User: The target is the riboflavin biosynthesis protein RibD from Bacillota, possibly just one domain of it: MSEALRVAKNATGRTSPNPLVGAVIVKDGRIIAEGWHRKAGTPHAEIHALNMAGELAKGATVYVTLEPCSHYGRTGPCANALVEAGVAKVVVAMLDPNPKVAGRGVKILQDAGIEVVTGVLEEEAKKLNEVFLKWITKEMPFVALKTAMSLDGKIATATGQSQWITNEASRLRTHELRDVYDGIMVGINTAIKDNPSLTTRLPNNMGKNPVRIVVDSKARLPMNSNLVTDGKAQTIVAVSGAASAGAVQDLRDAGVQVISAGEDKVDLPQLLKKLAEMNICSILVEGGGQLNFSMLKAGLVDKVYAFIAPKLIGGRDALTPVEGDGFGELNQAVELENAETELIDGDILITANVAK

The starting design is an 88-residue minibinder: DERERRLAFLREIVRNVLKYARDEAEAEGRDLSTLVVPYRNRLANEDGEFSEAGTFRYGEDDGDDADAFIEARAREVLAADEEFRRRQ

Structure prediction before any mutation:
Amino acid sequence: MSEALRVAKNATGRTSPNPLVGAVIVKDGRIIAEGWHRKAGTPHAEIHALNMAGELAKGATVYVTLEPCSHYGRTGPCANALVEAGVAKVVVAMLDPNPKVAGRGVKILQDAGIEVVTGVLEEEAKKLNEVFLKWITKEMPFVALKTAMSLDGKIATATGQSQWITNEASRLRTHELRDVYDGIMVGINTAIKDNPSLTTRLPNNMGKNPVRIVVDSKARLPMNSNLVTDGKAQTIVAVSGAASAGAVQDLRDAGVQVISAGEDKVDLPQLLKKLAEMNICSILVEGGGQLNFSMLKAGLVDKVYAFIAPKLIGGRDALTPVEGDGFGELNQAVELENAETELIDGDILITANVAK
Amino acid sequence: DERERRLAFLREIVRNVLKYARDEAEAEGRDLSTLVVPYRNRLANEDGEFSEAGTFRYGEDDGDDADAFIEARAREVLAADEEFRRRQ
């Protein structure tokens, strides 16, 4: 199973809205074939593995990271292909998370006399597909917060200098995150201050650009912004009922998609639900501090990437990663779990899940 | 004997992997004169360690003779497997 999970990762950031899936075929103590799902609308992992194994698949054991599909989609059912190949055993890391179809693929295999074992490395398979799991079961995107700060928690000096807090290697890692997330989100004040492109820049031009999302209750995004004019990726501006109809129309005439949610301010839960309906399954929030707090207060954040530079900036009025009104009581704090640390050329990356 | 059974099995594996790699290269319009064939057909032990993985290069030493390629690669894998088993 671990090898099937490893090969599934080859398509990281490339299969949305589909999950990452890997498969290996084992016979006589040996891996004889492997496959992974490469992108939506192409063959599934099991089909790649079966094609590689050829007639050797007969009597073999198949390890697959997600329950084989039981219904006709763009390709025939993977469960039927496994039956037709005459495999002896199928080991499944996790069932299909969709309750309408969960267990149906397993039933097809069992009814054909194939031994089926489920739940093998199930927690690792769930972690592999944490985005898909949330999107399919909650009808909401998976949301990660990314912050870049000094050791004393400052994202800028008191005078507003912010380039650069973190080192070049940490900034490259941020582009790697943009490459795998469907959307990137910033608040309007960050968009005005920094005039960002929010594009992915990786060596060898290997990256994809995320959908660029600006939370902009009053439609204040300047028409000359890179996000409006550069044509490098789709831009969505989220507005509230407080937005000028003229400003909204100007954005639309410039090719910007405008989503309305809420009255006085953008209603973040409603916005995220609309984005999920558009198959935006994952969102990387890159600040600022007001947006970060609003997302945390609404309980919308699933994961945190905190880049910490070995610097002390100080300043009572220097900006911090999470601002807004703040939580008034310690028991209201958003708890993190499963924290992992990595050294990045002298910076520290902390990756953690938000506790449920 | 058991060694010849293992070699016959490895020939069939290498043949199937070569066919899969050629079929994918043709479907994508890639050059077939020098084909890189991924080798991931690894033997595992009880501790979850694997025999060495790598790639085969079709057309470098064996030209377009698929049977020669298959025989040579199957014997290389058998030798690597015998070494891996000795370490167990």

How does it sit?

Reply: All structures and binding effects here are computed, not measured. The binder's first helix lies across target Ile32, Met52 and Leu56, with binder Tyr20 hydrogen-bonding to target His48 and binder Glu24 pairing with target Arg38. Its first strand makes a backbone hydrogen bond to target Ile31, against which Phe50 packs from the second strand. Asp81, in the second helix, pairs with target Arg30. Each trial is compared with the template, the best design so far.

User: What does R57P do?

Reply: It is predicted to be tolerated, with essentially no change. Neither arginine nor proline at this second-strand position makes a lasting target contact. The template stays.

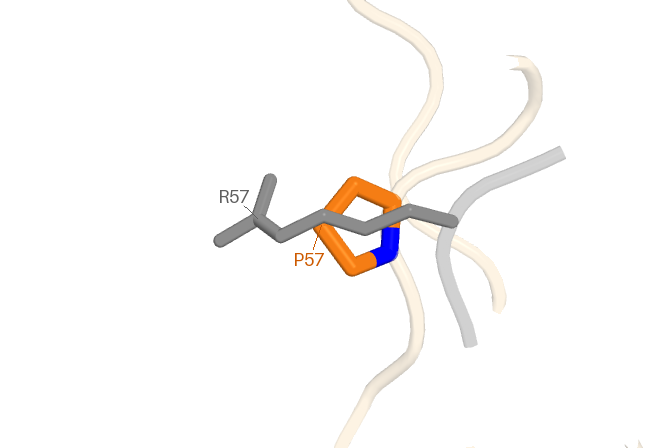
R57P, with no target residue near enough to draw; close-ups show old side chains in gray, new ones in orange and target residues in blue. Throughout, dashed lines are the polar contacts of just the one model drawn; some don't hold up in repeat predictions, and the text doesn't count them.

User: What about V17R+R42M+G59E?

Reply: The modelled interaction gets stronger, and this becomes the template. In the first helix, Val17 only packed against target Met52. Arg17 keeps that contact, hydrogen-bonds to the backbone of target Ile32 and forms a salt bridge with target Glu34.

In the first strand, Met42 gives up arginine's bridge to target Glu3 but avoids the like charge of target Arg6. It keeps the backbone bond to target Ile31 and adds packing there. Position 59 makes no steady contact either way. Elsewhere, binder Arg40 picks up Glu3, while Ala44 and Phe50 gain packing on target Gly29 and Val26 respectively. This trial alone cannot divide the credit.

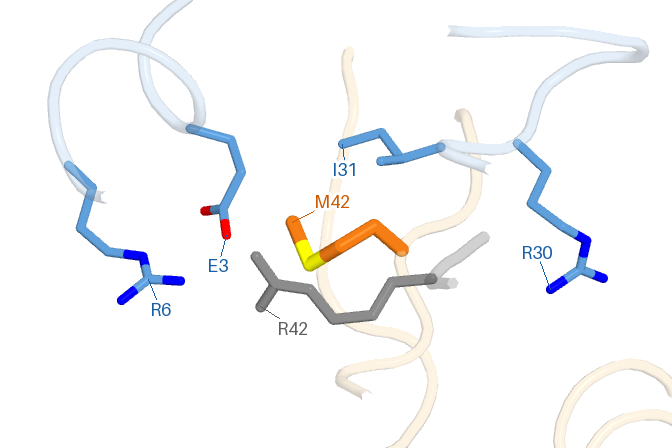
R42M beside target Glu3, Arg6, Arg30 and Ile31.

User: And R17F?

Reply: That gives a predicted loss. Phenylalanine still rests on target Met52, but its ring can supply neither the hydrogen bond to Ile32 nor the charge for Glu34, which probably explains the drop.

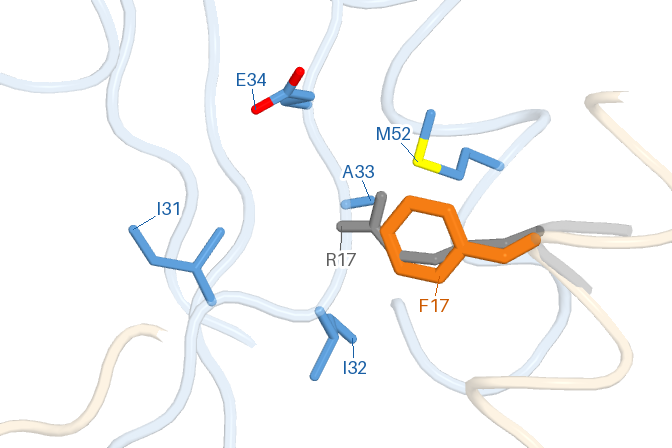
R17F with target Ile32, Glu34 and Met52.

User: How does R17N+Y39T+L43A fare?

Reply: It is predicted to be severely damaging, and no reliable binding arrangement emerges. Asparagine is shorter than Arg17 and uncharged. In the first strand, alanine offers less than Leu43 to pack against target Arg30, while Tyr39 only grazed the target. The blame cannot be assigned to one edit.

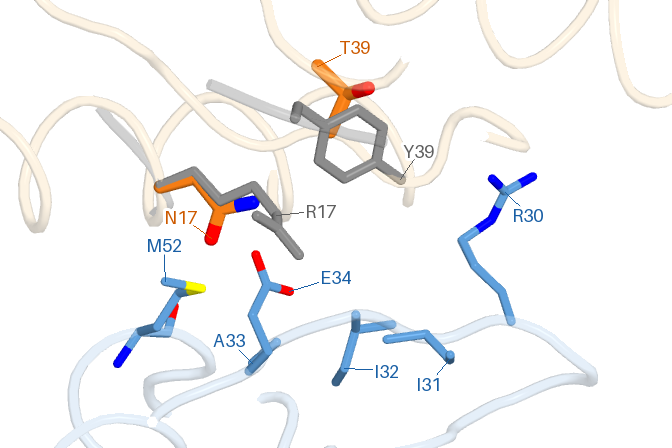
R17N+Y39T overlaid on the template's pose, near target Arg30, Ile31, Ile32, Glu34 and Met52.

User: What happens with N16A+E24K+E28H?

Reply: The modelled interaction gets weaker. Along the first helix, Ala16 loses asparagine's hydrogen bond to the backbone of target Ala53. Glu24 and Glu28 both paired with target Arg38; now Lys24 puts a like charge beside it and His28 has no steady contact. Binder Arg17 also loses its salt bridge, and Tyr20 some of its contacts. Repulsion is a plausible contributor among several.

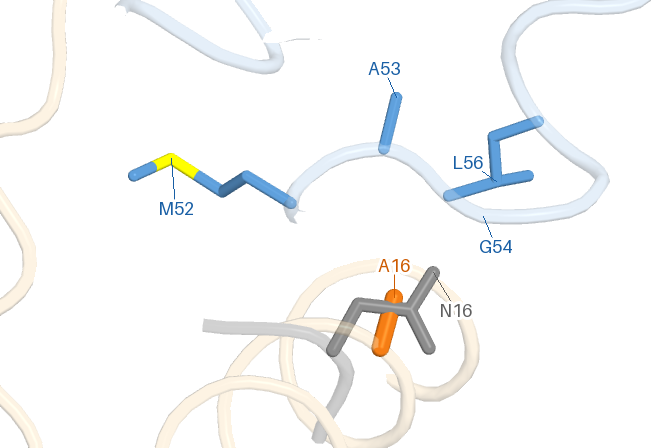
N16A next to target Met52, Ala53, Gly54 and Leu56.

User: And I13Y+R17Q+F50Y?

Reply: A large predicted loss follows, with no dependable pose. Ile13 packed on target Ile32, and Phe50 against target Val26, Gly29, Arg30 and Ile31. Tyrosines might crowd those sites or bury a hydroxyl, while Gln17 lacks the charge to pair with target Glu34. These possibilities remain unseparated.

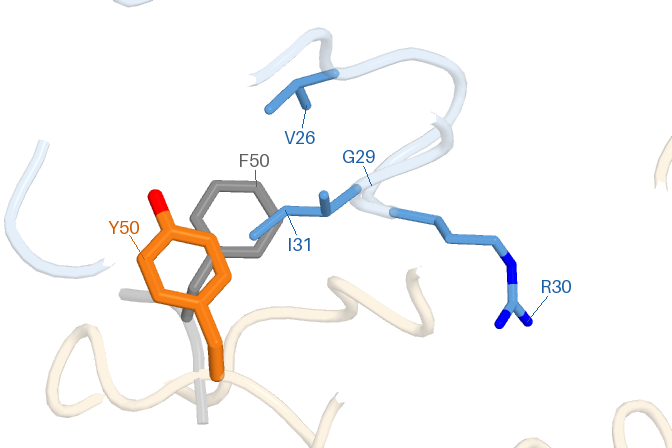
F50Y superimposed on the template's pose, with target Val26, Gly29, Arg30 and Ile31.

User: What does R17L give?

Reply: This edit is predicted to be damaging. Like phenylalanine, leucine keeps the packing on target Met52 but loses the polar links to Ile32 and Glu34. Together, the two single edits suggest that hydrophobic contact alone cannot replace arginine here.

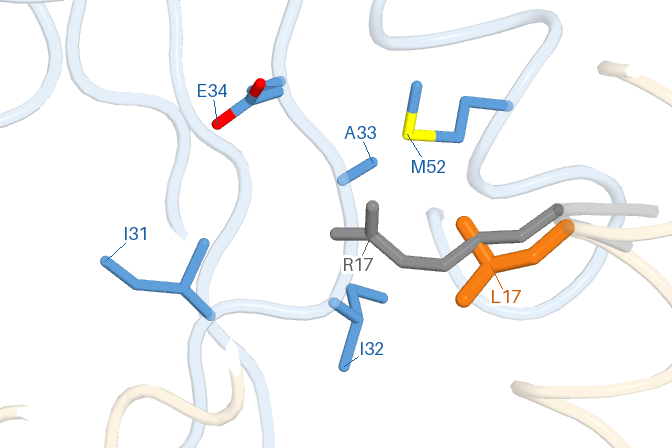
R17L with target Ile32, Glu34 and Met52.

User: How about Y20M+E24Y+F50D?

Reply: The modelled interaction gets much weaker, and the binder cannot be placed with confidence. The template's Tyr20 hydrogen-bonds to target Arg38 and His48 and packs against His48, Asn51 and Met52. Methionine lacks its ring and hydroxyl, Tyr24 lacks the charge for Arg38, and Asp50 puts a charge where a ring packed. Any of these could matter.

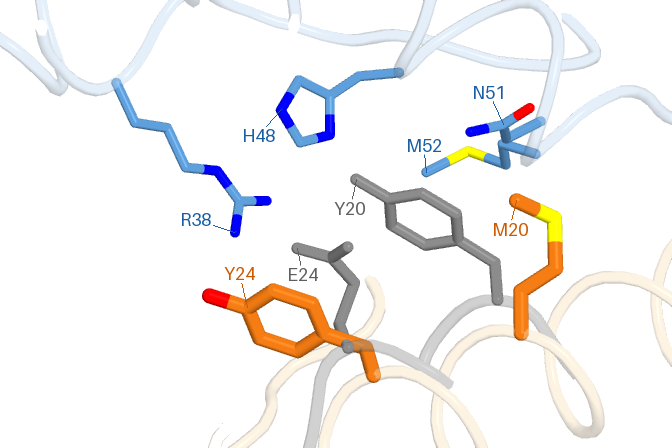
Y20M+E24Y laid over the template's pose, beside target Arg38, His48, Asn51 and Met52.

User: And E12I+Y20F+E24A?

Reply: The result is a predicted loss, and the pose shifts. Ile12 packs on target Leu56, as glutamate did. Phe20 still lies against target Asn51 and Met52 but loses both hydrogen bonds and the His48 packing. Ala24 cannot bridge to target Arg38, and binder Leu10 comes off target Arg30. The missing polar links may have helped position the helix.

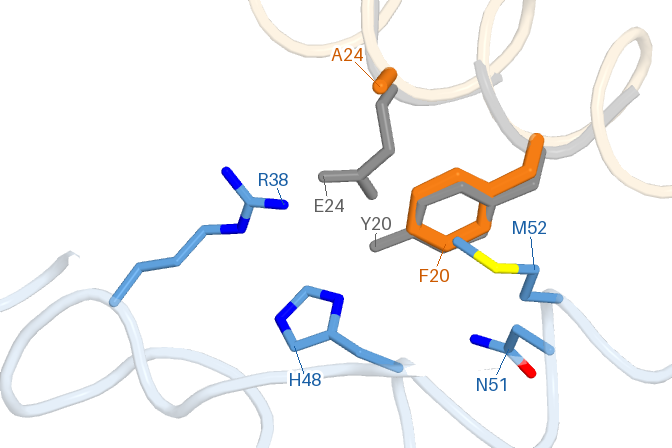
Y20F+E24A near target Arg38, His48, Asn51 and Met52.

User: What does Y58W do?

Reply: It is predicted to be advantageous and is carried into the template. Neither ring at this second-strand position touches the target consistently, so the contacts do not explain the gain. An effect on the binder's own fold is only a guess.

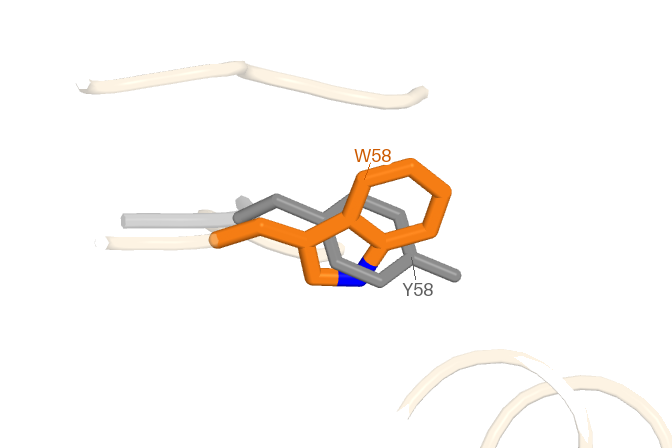
Y58W, with no target residue close enough to draw.

User: And L10Q?

Reply: The predicted loss is large. Leu10, in the first helix, packed against target Arg30, which glutamine only brushes. Binder Asn16 also loses its packing on target Ala53. Leucine may suit the hydrocarbon stretch of arginine's side chain and help seat the helix, though so small a contact change hardly accounts for the size of the drop.

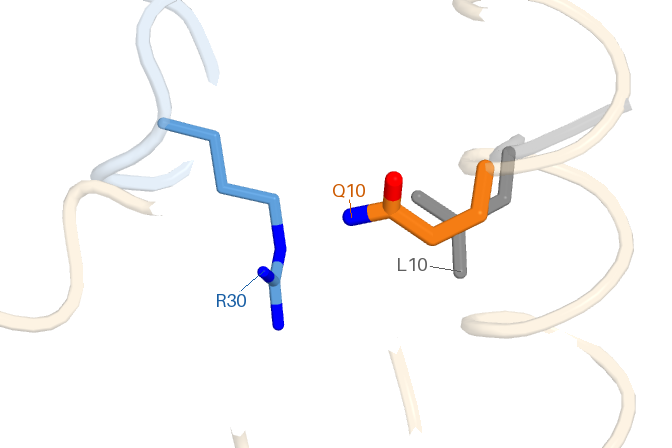
L10Q beside target Arg30.

User: What comes of F9L+N16D+E28V?

Reply: These first-helix edits are predicted to be very damaging together, leaving no trustworthy pose. Leucine is smaller than Phe9, which covered target Lys27, Asp28 and Leu56. Aspartate lacks the amide with which Asn16 probably donates its bond to target Ala53, and Val28 cannot pair with target Arg38. Their separate effects are unknown.

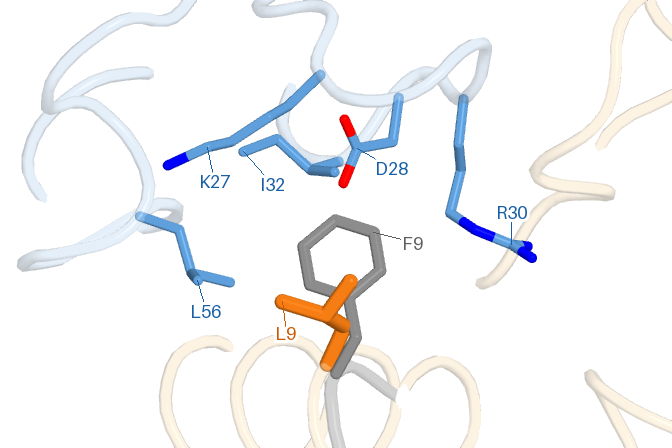
F9L overlaid on the template's pose, near target Lys27, Asp28 and Leu56.

User: How does D81Y fare?

Reply: The modelled interaction weakens. Asp81 formed a salt bridge with target Arg30, whereas tyrosine makes only glancing contact. A negative charge seems useful here, perhaps especially because binder Arg85 also sits close to Arg30.

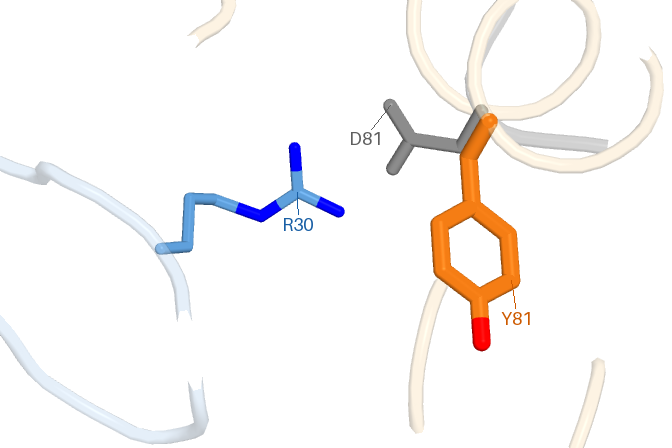
D81Y beside target Arg30.

User: What about R17K+M42R+N45R?

Reply: There is a large predicted loss. Lys17 keeps the Ile32 hydrogen bond and Met52 packing but does not bridge to target Glu34. Arg42 retains the Ile31 contacts and pairs with target Glu3 and Glu34, yet sits near the positive Arg6. Position 45, also in the first strand, has no steady contact either way. The helix also loses packing at Asn16 and Tyr20, along with the Glu28 salt bridge. New charge pairs on the strand apparently cannot make up for all this.

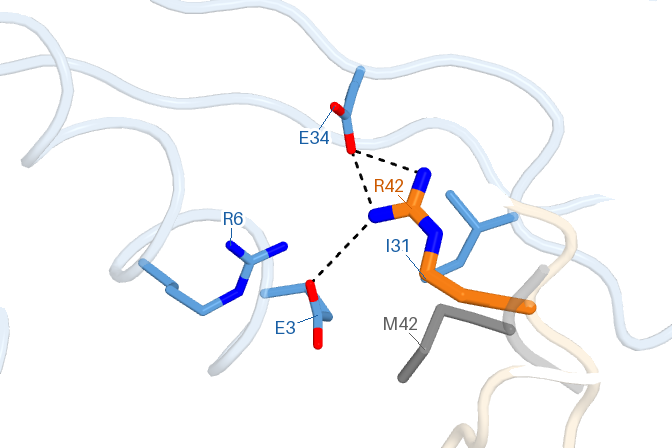
M42R among target Glu3, Arg6, Ile31 and Glu34.

User: And F9W+E12V+N16V?

Reply: The modelled interaction becomes far weaker, with no credible placement. Tryptophan may be too bulky where Phe9 met target Lys27, Asp28 and Leu56. Val12 is shorter than the glutamate that reached Leu56, and Val16 cannot make the side-chain bond to target Ala53. Valine also favors helices poorly, but no single cause is isolated.

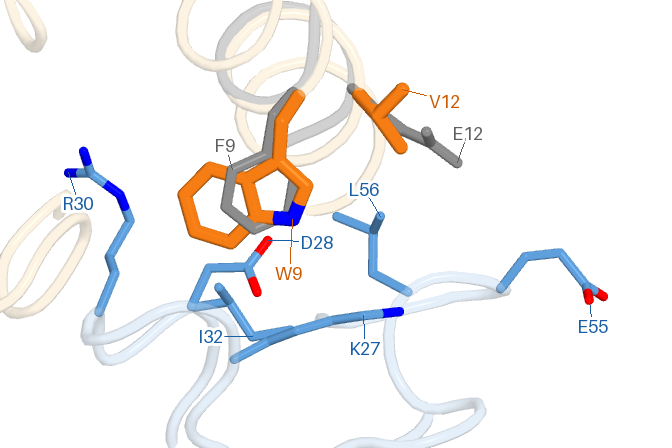
F9W+E12V superimposed on the template's pose, near target Lys27, Asp28, Glu55 and Leu56.

User: Which design comes out best?

Reply: The one carrying V17R+R42M+Y58W+G59E, which shows a large predicted gain over the start and a confidently modelled interface: DERERRLAFLREIVRNRLKYARDEAEAEGRDLSTLVVPYRNMLANEDGEFSEAGTFRWEEDDGDDADAFIEARAREVLAADEEFRRRQ

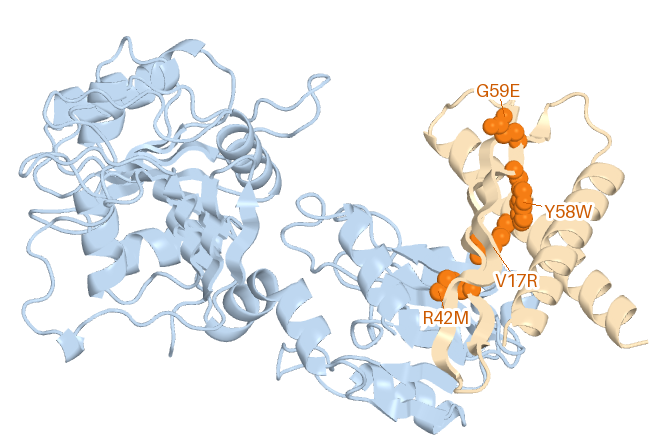
The whole final complex, with the target pale blue, the binder pale orange and side chains that differ from the start as orange spheres.

User: What does this target want from a binder?

Reply: The predictions favor a helix combining packing with well-placed polar groups, beside a strand that bonds to the backbone of target Gly29 and Ile31. Single edits support binder Arg17 for reaching target Ile32 and Glu34, and both a nonpolar Leu10 and an acidic Asp81 at target Arg30. Trp58 is favored for reasons that remain unclear.

Evidence from combined edits is less direct. It favors keeping binder Phe9, Ile13, Met42, Leu43 and Phe50 for packing, Asn16 and Tyr20 for hydrogen bonds, and acids at 24 and 28 facing target Arg38. The predictions argue against a purely hydrophobic residue at 17, glutamine at 10 and removing the charge at 81, and more tentatively against positive charges near target Arg6 or Arg38.